# Side chains at the interface of a minibinder and a DUF2247 protein

The target was a DUF2247 family protein from Micrococcales, or possibly one domain of it.

Target sequence: MVKFRLPATFVVAQVRLQHGELAYGYANGWLDDASAVGIAEDLVATGAALPPVVELASVFKGELWRVPRIVDAIEVEPASAPDRVWLYLALAWLHEHKEGHADPLQVIEMLYADFDYPAEIDGLVRYLPAPPGARIGVDAIEERWRAYLYRRSTEYASRR

Starting binder sequence: SAELDLIIDQLRFLYKRLLAKLADEYPDPIDNIKSPEFVKRVDAFLNSIKDPELRKKAKEYNEKHVEPLALDWFAHQ

Predicted starting complex, target first:
């Protein structure tokens, strides 16, 4: 199981999370308490927010013990597929910090398994055949990795 | 009431935003919270509450709880 924690500043720079996506990421351990508060602050500052998200944004630094209960009040709709944005965020974070990993492509393989083998990143997985007609090798994977991040970043930019 | 709870959460968030916004001019959190601009913005929020009973309760809660809590937590970070 890949363990990553993302700072609020990175997440808000990449995408305006839906309220359920915030709760989903916190429940999976990808946000610490302070980061969950920071994302809620951005949501309230930049648009309409549900009452439990406003309450989360209201948390003072000395009150972080309140965060788990407040996040539990945020409903996560199963049809919203909240894991999709977190796959993107994990891959974007890994790409930006790949010099800190001995084998970033192995981390992609672990994310592939953790997110239940999402077909959209098959071309990034080193042990799978390259897509039909595609080049092989590490440089080709890097090219497809950048292309994936660009496509998803464009999709998420429309949320703003 | 749920409406008052939301107003208080909004008020607390306003404190956090103003502290960050005015930090360059008022680096000391006590000076910040007590500054004319900070006080003016908080008063404007409280006076915008249309229901007189909610407005009164929100003003009382600010004086007794929100302002003292903010001064205590931010002064000790």
């Amino acid at each position: 199981m890949v363990k990553f924690r993302l700072p609020a500043t990175f997440v808000v720079a990449q995408v305006r999370l839906q309220h359920g996506e915030l709760a989903y990421g916190y429940a999976n351990g990808w946000l610490d308490d302070a980061s969950a508060v920071g994302i809620a602050e951005d949501l309230v500052a930049t648009g309409a927010a549900l009452p439990p998200v406003v309450e989360l944004a209201s948390v003072f630094k000395g009150e972080l013990w309140r965060v788990p209960r407040i996040v539990d009040a945020i409903e996560v709709e199963p049809a919203s597929a909240p894991d999709r944005v977190w796959l993107y965020l994990a891959l974007a974070w890994l790409h930006e910090h790949k010099e800190g990993h001995a084998d970033p492509l192995q981390v992609i393989e672990m994310l592939y398994a953790d997110f239940d083998y999402p077909a959209e990143i098959d071309g990034l997985v080193r042990y799978l055949p390259a897509p039909p007609g595609a080049r092989i090798g590490v440089d080709a994977i890097e090219e497809r990795w950048r292309a994936y991040l660009y496509r998803r970043s464009t999709e998420y930019a429309s949320r703003r | 009431s749920a409406e008052l709870d939301l107003i208080i959460d909004q008020l607390r968030f306003l404190y956090k935003r103003l502290l960050a916004k005015l930090a360059d001019e008022y680096p000391d959190p006590i000076d910040n919270i007590k500054s004319p601009e900070f006080v003016k913005r908080v008063d404007a929020f409280l006076n915008s509450i249309k229901d007189p009973e909610l407005r009164k309760k929100a003003k009382e809660y600010n004086e007794k709880h929100v302002e003292p809590l903010a001064l205590d937590w931010f002064a000790h970070q």

Every structure here was computed, and every verdict on binding rests on a prediction about the interface, not a measurement.

## The contacts around target F60

The first variant was L6M+R12K, both in binder helix 1. L6 rested on target P51 and V54. R12 lay against target S58 and F60, hydrogen-bonded to the S58 backbone and formed a salt bridge with target E63, close to the like-charged target R66. The predicted effect was strongly negative. No reliable complex emerged, so the contacts could not explain the loss, and the starting design remained the current lead.

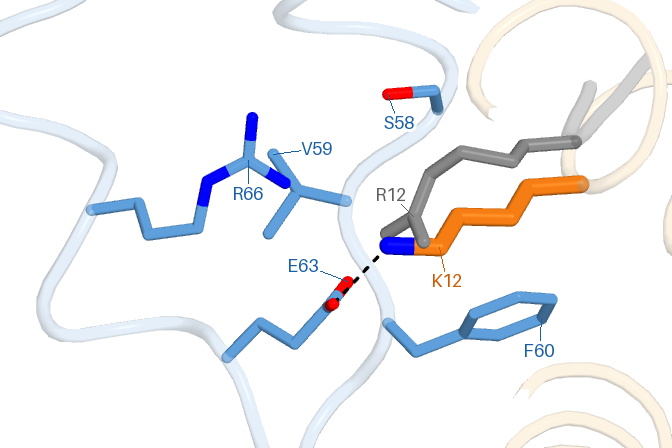
R12K is shown near target S58, F60 and E63, with the old side chain in gray, the new one in orange and target residues in blue. The close-ups each come from a single predicted structure, whose polar contacts are dashed; the discussion ignores those that don't recur across predictions.

R12M+F74M changed the same arginine and a phenylalanine in binder helix 4, both of which touched target F60. Predicted binding was weaker. M12 kept only the F60 contact, M74 had no steady partner, and binder Q77 lost its hydrogen bond to target K61. Methionine cannot replace arginine's charge or hydrogen bonding, which may account for part of the loss.

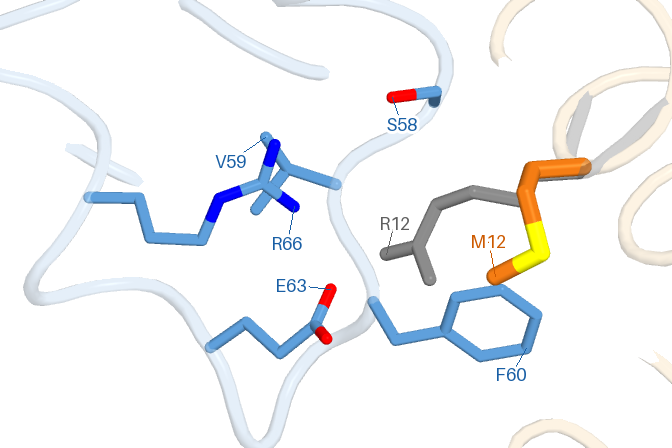
R12M is shown with target S58, F60, E63 and R66.

R12K+F74H altered those two neighbors of target F60 again, retaining a charge at one and a ring at the other. A large loss was predicted. The binder could not be placed with confidence, leaving each change's share unknown.

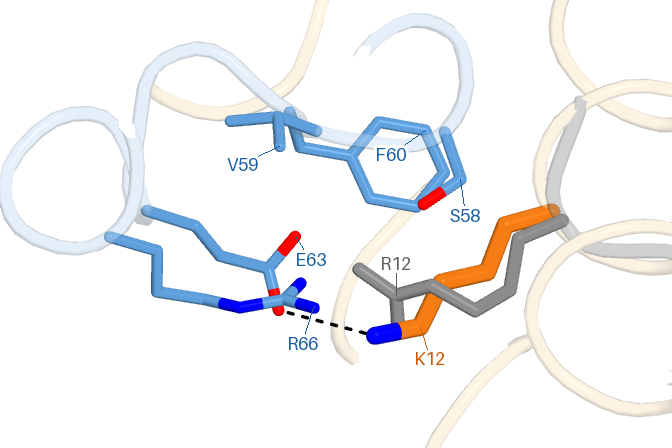
R12K appears beside target S58, V59, F60 and E63.

## The target helix from V54 to S58

D9N+Q10L changed adjacent residues in binder helix 1. D9 lay against target V54, E55 and S58, its negative charge near that of E55, while Q10 only grazed V54. The pair was predicted to improve binding and became the current lead. N9 kept the same neighbors and added a hydrogen bond to S58, and L10 settled against V54. Relief of charge repulsion and better hydrophobic contact were both plausible reasons.

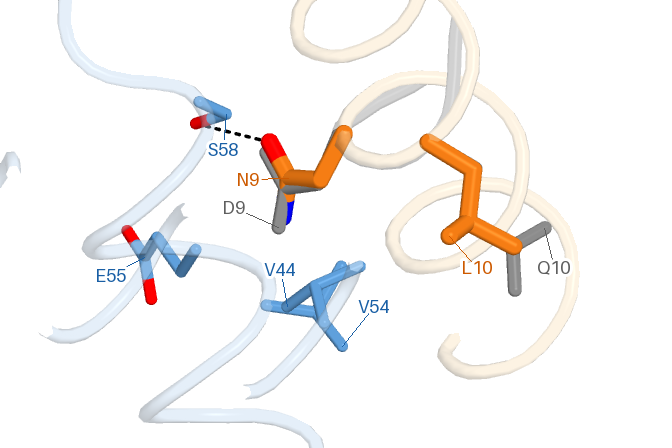
D9N and Q10L are shown with target V54, E55 and S58.

L6F+N9D enlarged the residue on target P51 and V54 and reverted the asparagine bonded to target S58. Predicted binding was essentially unchanged, so the current lead, with N9 and L10, was kept. F6 touched the same residues as leucine, while D9 lost the hydrogen bond and again approached target E55. Either both changes mattered little or they offset each other.

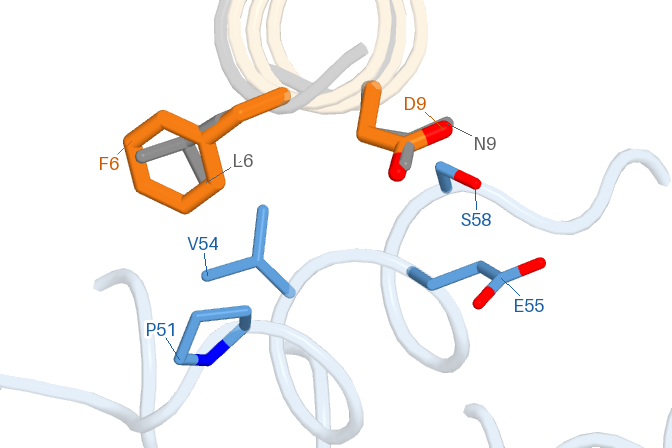
N9D and L6F are shown with target P51, V54, E55 and S58.

## The middle of binder helix 1 and its neighbors

R12K+F13Y changed the arginine spanning target S58, F60 and E63, and the phenylalanine nestled among target E41, V44, A45 and A57. The predicted effect was negative. Y13 formed hydrogen bonds to the backbone of E41 and A45. K12 preserved the salt bridge but lost the bond to the S58 backbone, suggesting that charge alone might not replace arginine's broad, hydrogen-bonding tip.

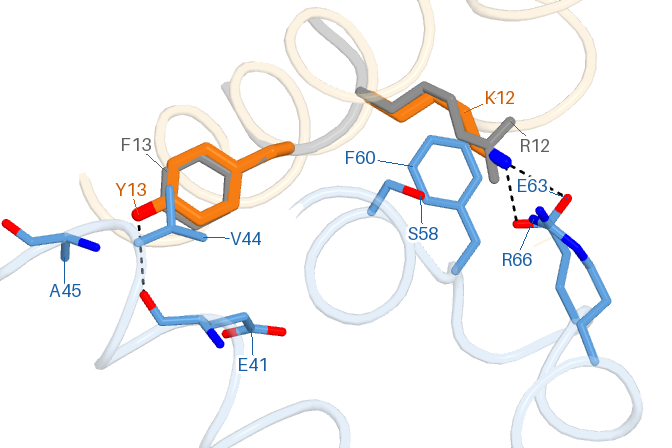
F13Y and R12K are shown with target E41, V44, A45, S58, F60 and E63.

In R12I+R17T, the arginine paired with target E63 was replaced along with one that merely brushed target A45. These changes were predicted to impair binding. I12 still touched target S58 and F60 but made no polar bonds, T17 had no steady contact, and binder A70 lost contact with F60. Because R17 had been peripheral, position 12 was the likelier cause.

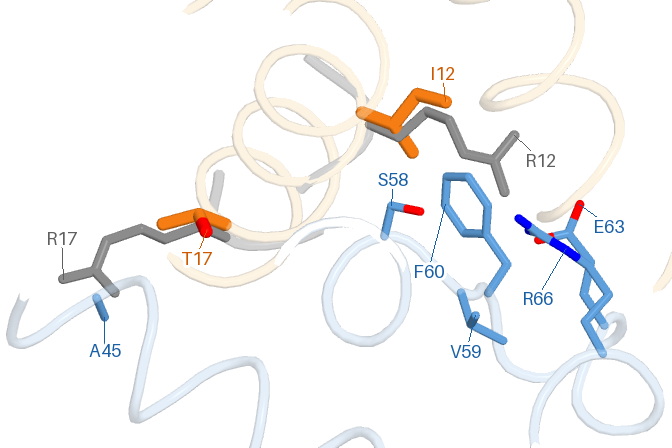
R12I and R17T are shown with target A45, S58, F60 and E63.

R12V+L69N changed two residues that leaned on target F60, one from binder helix 1 and one from helix 4. The result was a predicted loss. V12 touched target S58 and F60 without polar bonds, N69 made no lasting contact, and binder N9 and A70 lost their contacts with S58 and F60, respectively. Both missing bonds and poorer cover of the F60 ring probably contributed.

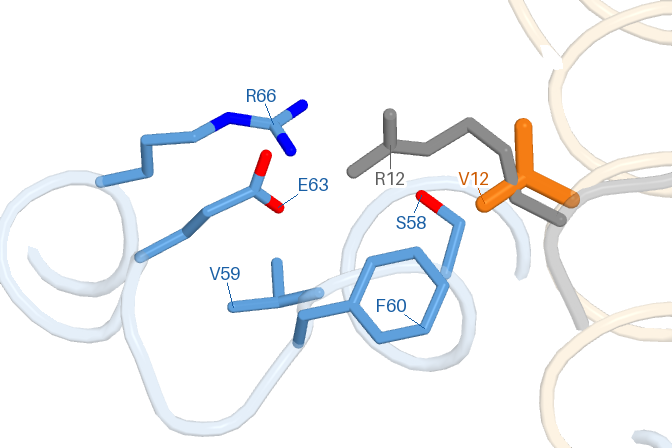
R12V is shown with target S58, F60 and E63.

N9V+L69R replaced the asparagine bonded to target S58 and the leucine on target F60. Predicted binding was much weaker, and no dependable pose was found. Valine cannot make the side-chain hydrogen bond, and arginine puts a charge in place of a hydrophobic group, but these explanations rested on chemistry alone.

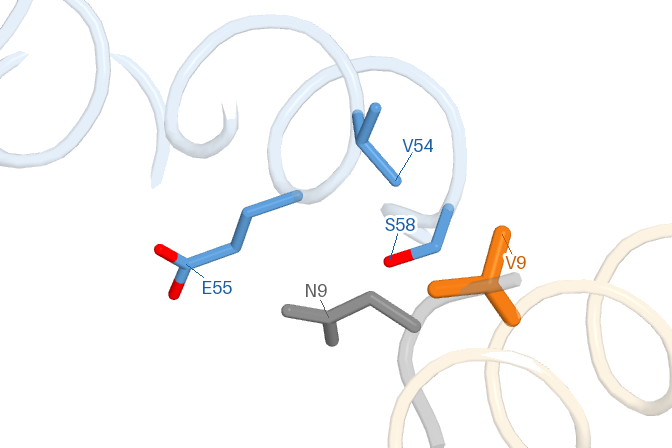
N9V is shown with target V54, E55 and S58.

R12E+K16N changed two positively charged residues in binder helix 1. R12 paired with target E63. K16 formed a salt bridge with target E41, hydrogen-bonded to the backbone of target A57 and V59, and lay along target V59 and F60. The predicted effect was sharply negative, with no trustworthy complex. Glutamate would be expected to repel E63, while asparagine lacks lysine's reach and charge.

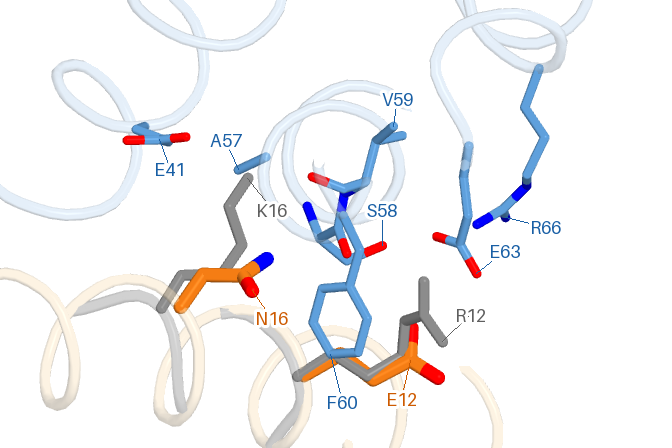
K16N and R12E are laid onto the earlier design's pose, near target E41, A57, V59, F60 and E63.

N9V+F13M altered the hydrogen-bond partner of target S58 and the ring among target E41, V44, A45 and A57. It was predicted to impair binding severely. V9 touched only target V54, and M13 reached V44, A57 and S58 but not E41 or A45. Binder L6 and L10 also lost contact with V54, suggesting that this stretch of helix sat less snugly.

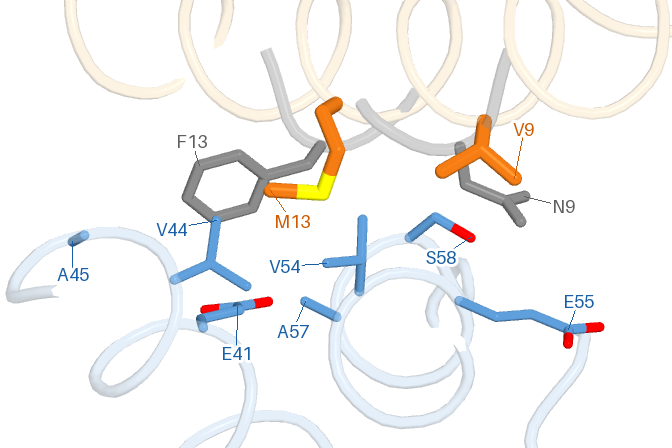
F13M and N9V are shown with target E41, V44, A45, V54, A57 and S58.

R12V+F13L shortened the arginine that reached target E63 and the phenylalanine that spanned two target helices. A large predicted loss followed. V12 again lacked polar bonds, and L13 retained target V44 and A57 but gave up E41 and A45. Like methionine, leucine seemed to fill this site less fully than an aromatic ring, although neither was tested alone.

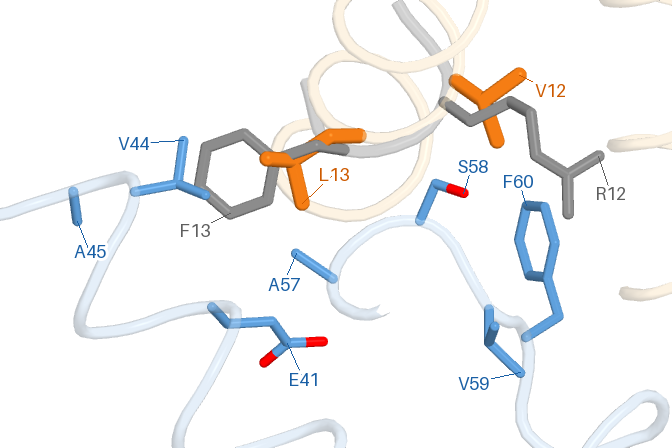
F13L and R12V are shown with target E41, V44, A45, A57, S58 and F60.

F13Y+F74Q changed that same ring in binder helix 1 and the helix 4 ring touching target F60 and K61. The predicted effect was neutral, and the current lead stayed. Y13 again bonded to the backbone of target E41 and A45, while Q74 had no steady contact. Unless the changes compensated for each other, tyrosine was tolerated and F74 was dispensable. That reading also pointed toward R12K as the cost in R12K+F13Y.

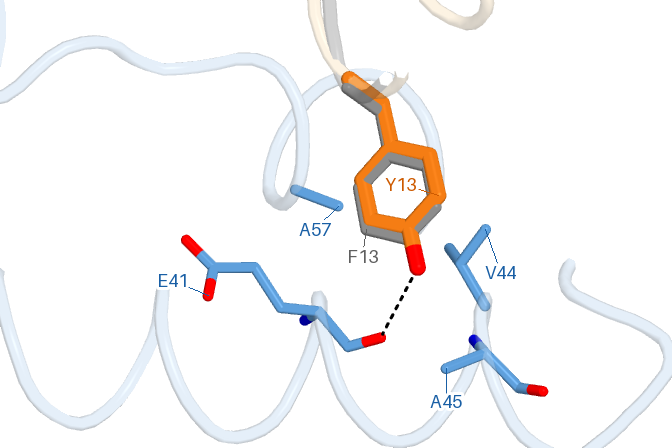
F13Y is shown with target E41, V44, A45 and A57.

## The two ends of the interface and the polar contacts between them

L6F+L19F changed two leucines in binder helix 1. L6 rested on target P51 and V54, whereas L19 had no steady target contact. The predicted effect was positive, and this variant became the current lead, retaining N9 and L10. F6 kept the same partners, F19 made no steady contact, and binder Q77 gained packing against target K61. A larger ring may have covered the proline and valine better, but the contacts did not clearly explain the gain, and neither change was isolated.

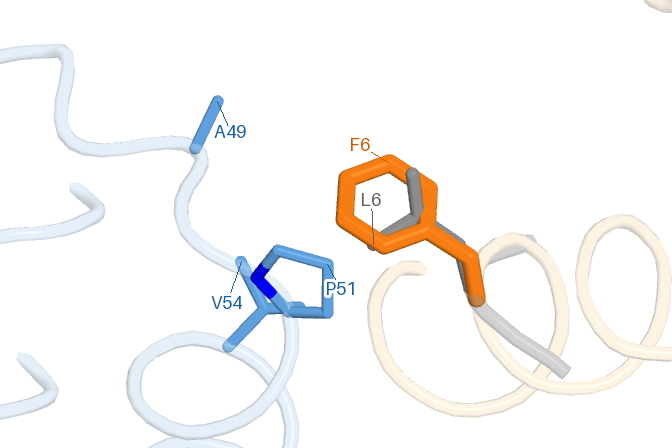
L6F is shown with target A49, P51 and V54.

N9T+K16V replaced the asparagine on target S58 and the lysine bonded to target E41 and the backbone of target A57 and V59. Predicted binding was far weaker, and the binder's position was uncertain. Valine can form none of lysine's side-chain bonds, a plausible cause, though threonine may also have contributed.

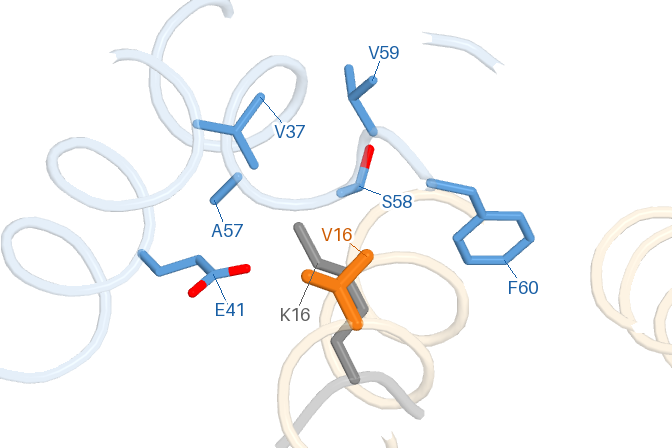
K16V is shown with target E41, A57, V59 and F60.

N9R+R12K changed both binder residues that hydrogen-bonded to target S58. The pair was predicted to impair binding greatly and gave no credible pose. An arginine near target E55 might seem attractive by charge, but if it offered any benefit, that did not rescue this variant.

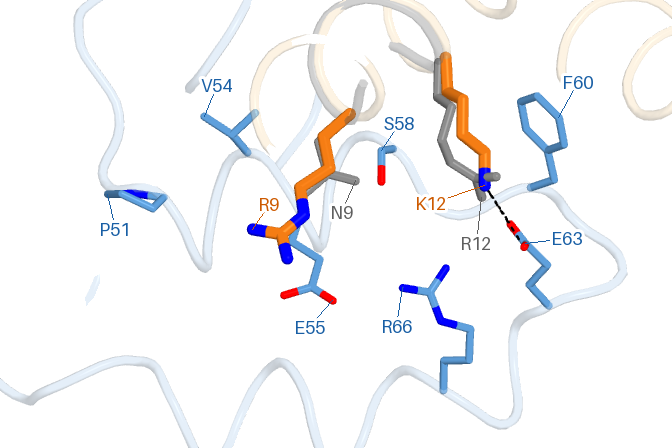
R12K and N9R are shown with target E55, S58, F60 and E63.

F6I+Q77N changed the ring on target P51 and V54 and the binder's C-terminal glutamine, which hydrogen-bonded to target K61. The outcome was a predicted loss. I6 touched only P51, N77 scarcely reached K61, and binder F74 lost contact with target F60. Shorter side chains probably loosened both ends of the interface.

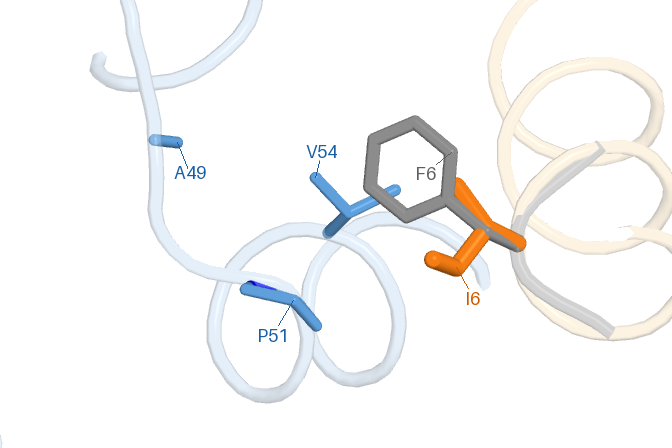
F6I is shown with target A49, P51 and V54.

R12Y+F74H replaced the arginine paired with target E63 and the phenylalanine on target F60. The predicted effect was strongly negative. Both new rings touched F60, but Y12 made neither the salt bridge nor the bond to the target S58 backbone. Binder N9 lost its hydrogen bond to S58, and binder A70 its contact with F60. Aromatic packing apparently could not substitute for the polar network.

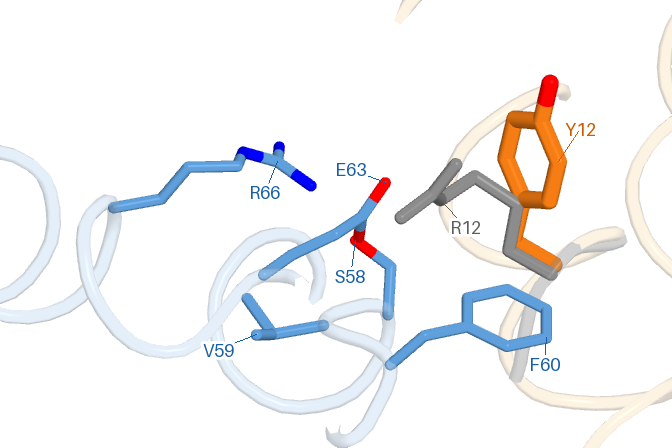
R12Y is shown with target S58, F60, E63 and R66.

## The whole interface

The best design carried L6F+D9N+Q10L+L19F. Its interface was modelled with confidence, and its predicted binding was much stronger than that of the starting design.

Final binder sequence: SAELDFIINLLRFLYKRLFAKLADEYPDPIDNIKSPEFVKRVDAFLNSIKDPELRKKAKEYNEKHVEPLALDWFAHQ

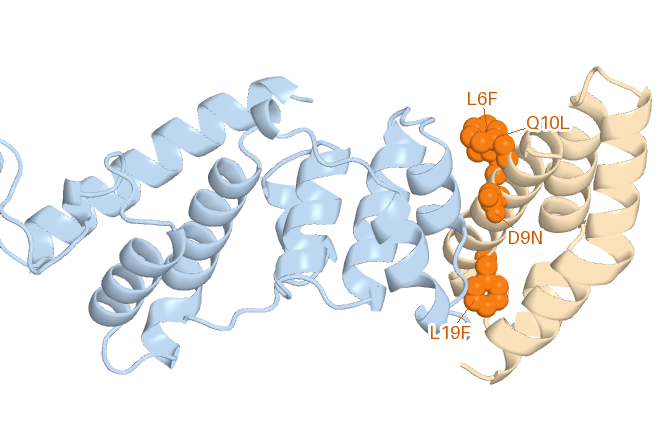
The final complex is shown with the target in pale blue, the binder in pale orange and the side chains that differ from the start as orange spheres.

The predictions favored an interface carried mainly by binder helix 1, although paired changes left each residue's contribution an inference. They favored R12, reaching target E63 and the S58 backbone, and K16, reaching target E41 and the backbone of A57 and V59. Every variant that replaced either had weaker predicted binding, even with lysine at position 12. Binder position 13 appeared to need an aromatic ring, phenylalanine or possibly tyrosine, against target E41, V44, A45 and A57.

Around target P51 and V54, the predictions favored hydrophobic cover from binder F6 and L10, with neutral N9 bonding to target S58. Binder F19 accompanied a predicted gain but had no evident role in contact. At the other end, the favored design covered target F60 with binder L69, A70, W73 and F74, of which F74 seemed replaceable by glutamine, while binder Q77 reached target K61.

The predictions argued against removing or reversing the charges at binder positions 12 and 16 and against leucine or methionine at 13. More tentatively, they disfavored valine, threonine or arginine at 9, polar residues at 69, and shorter side chains at 6 and 77 together.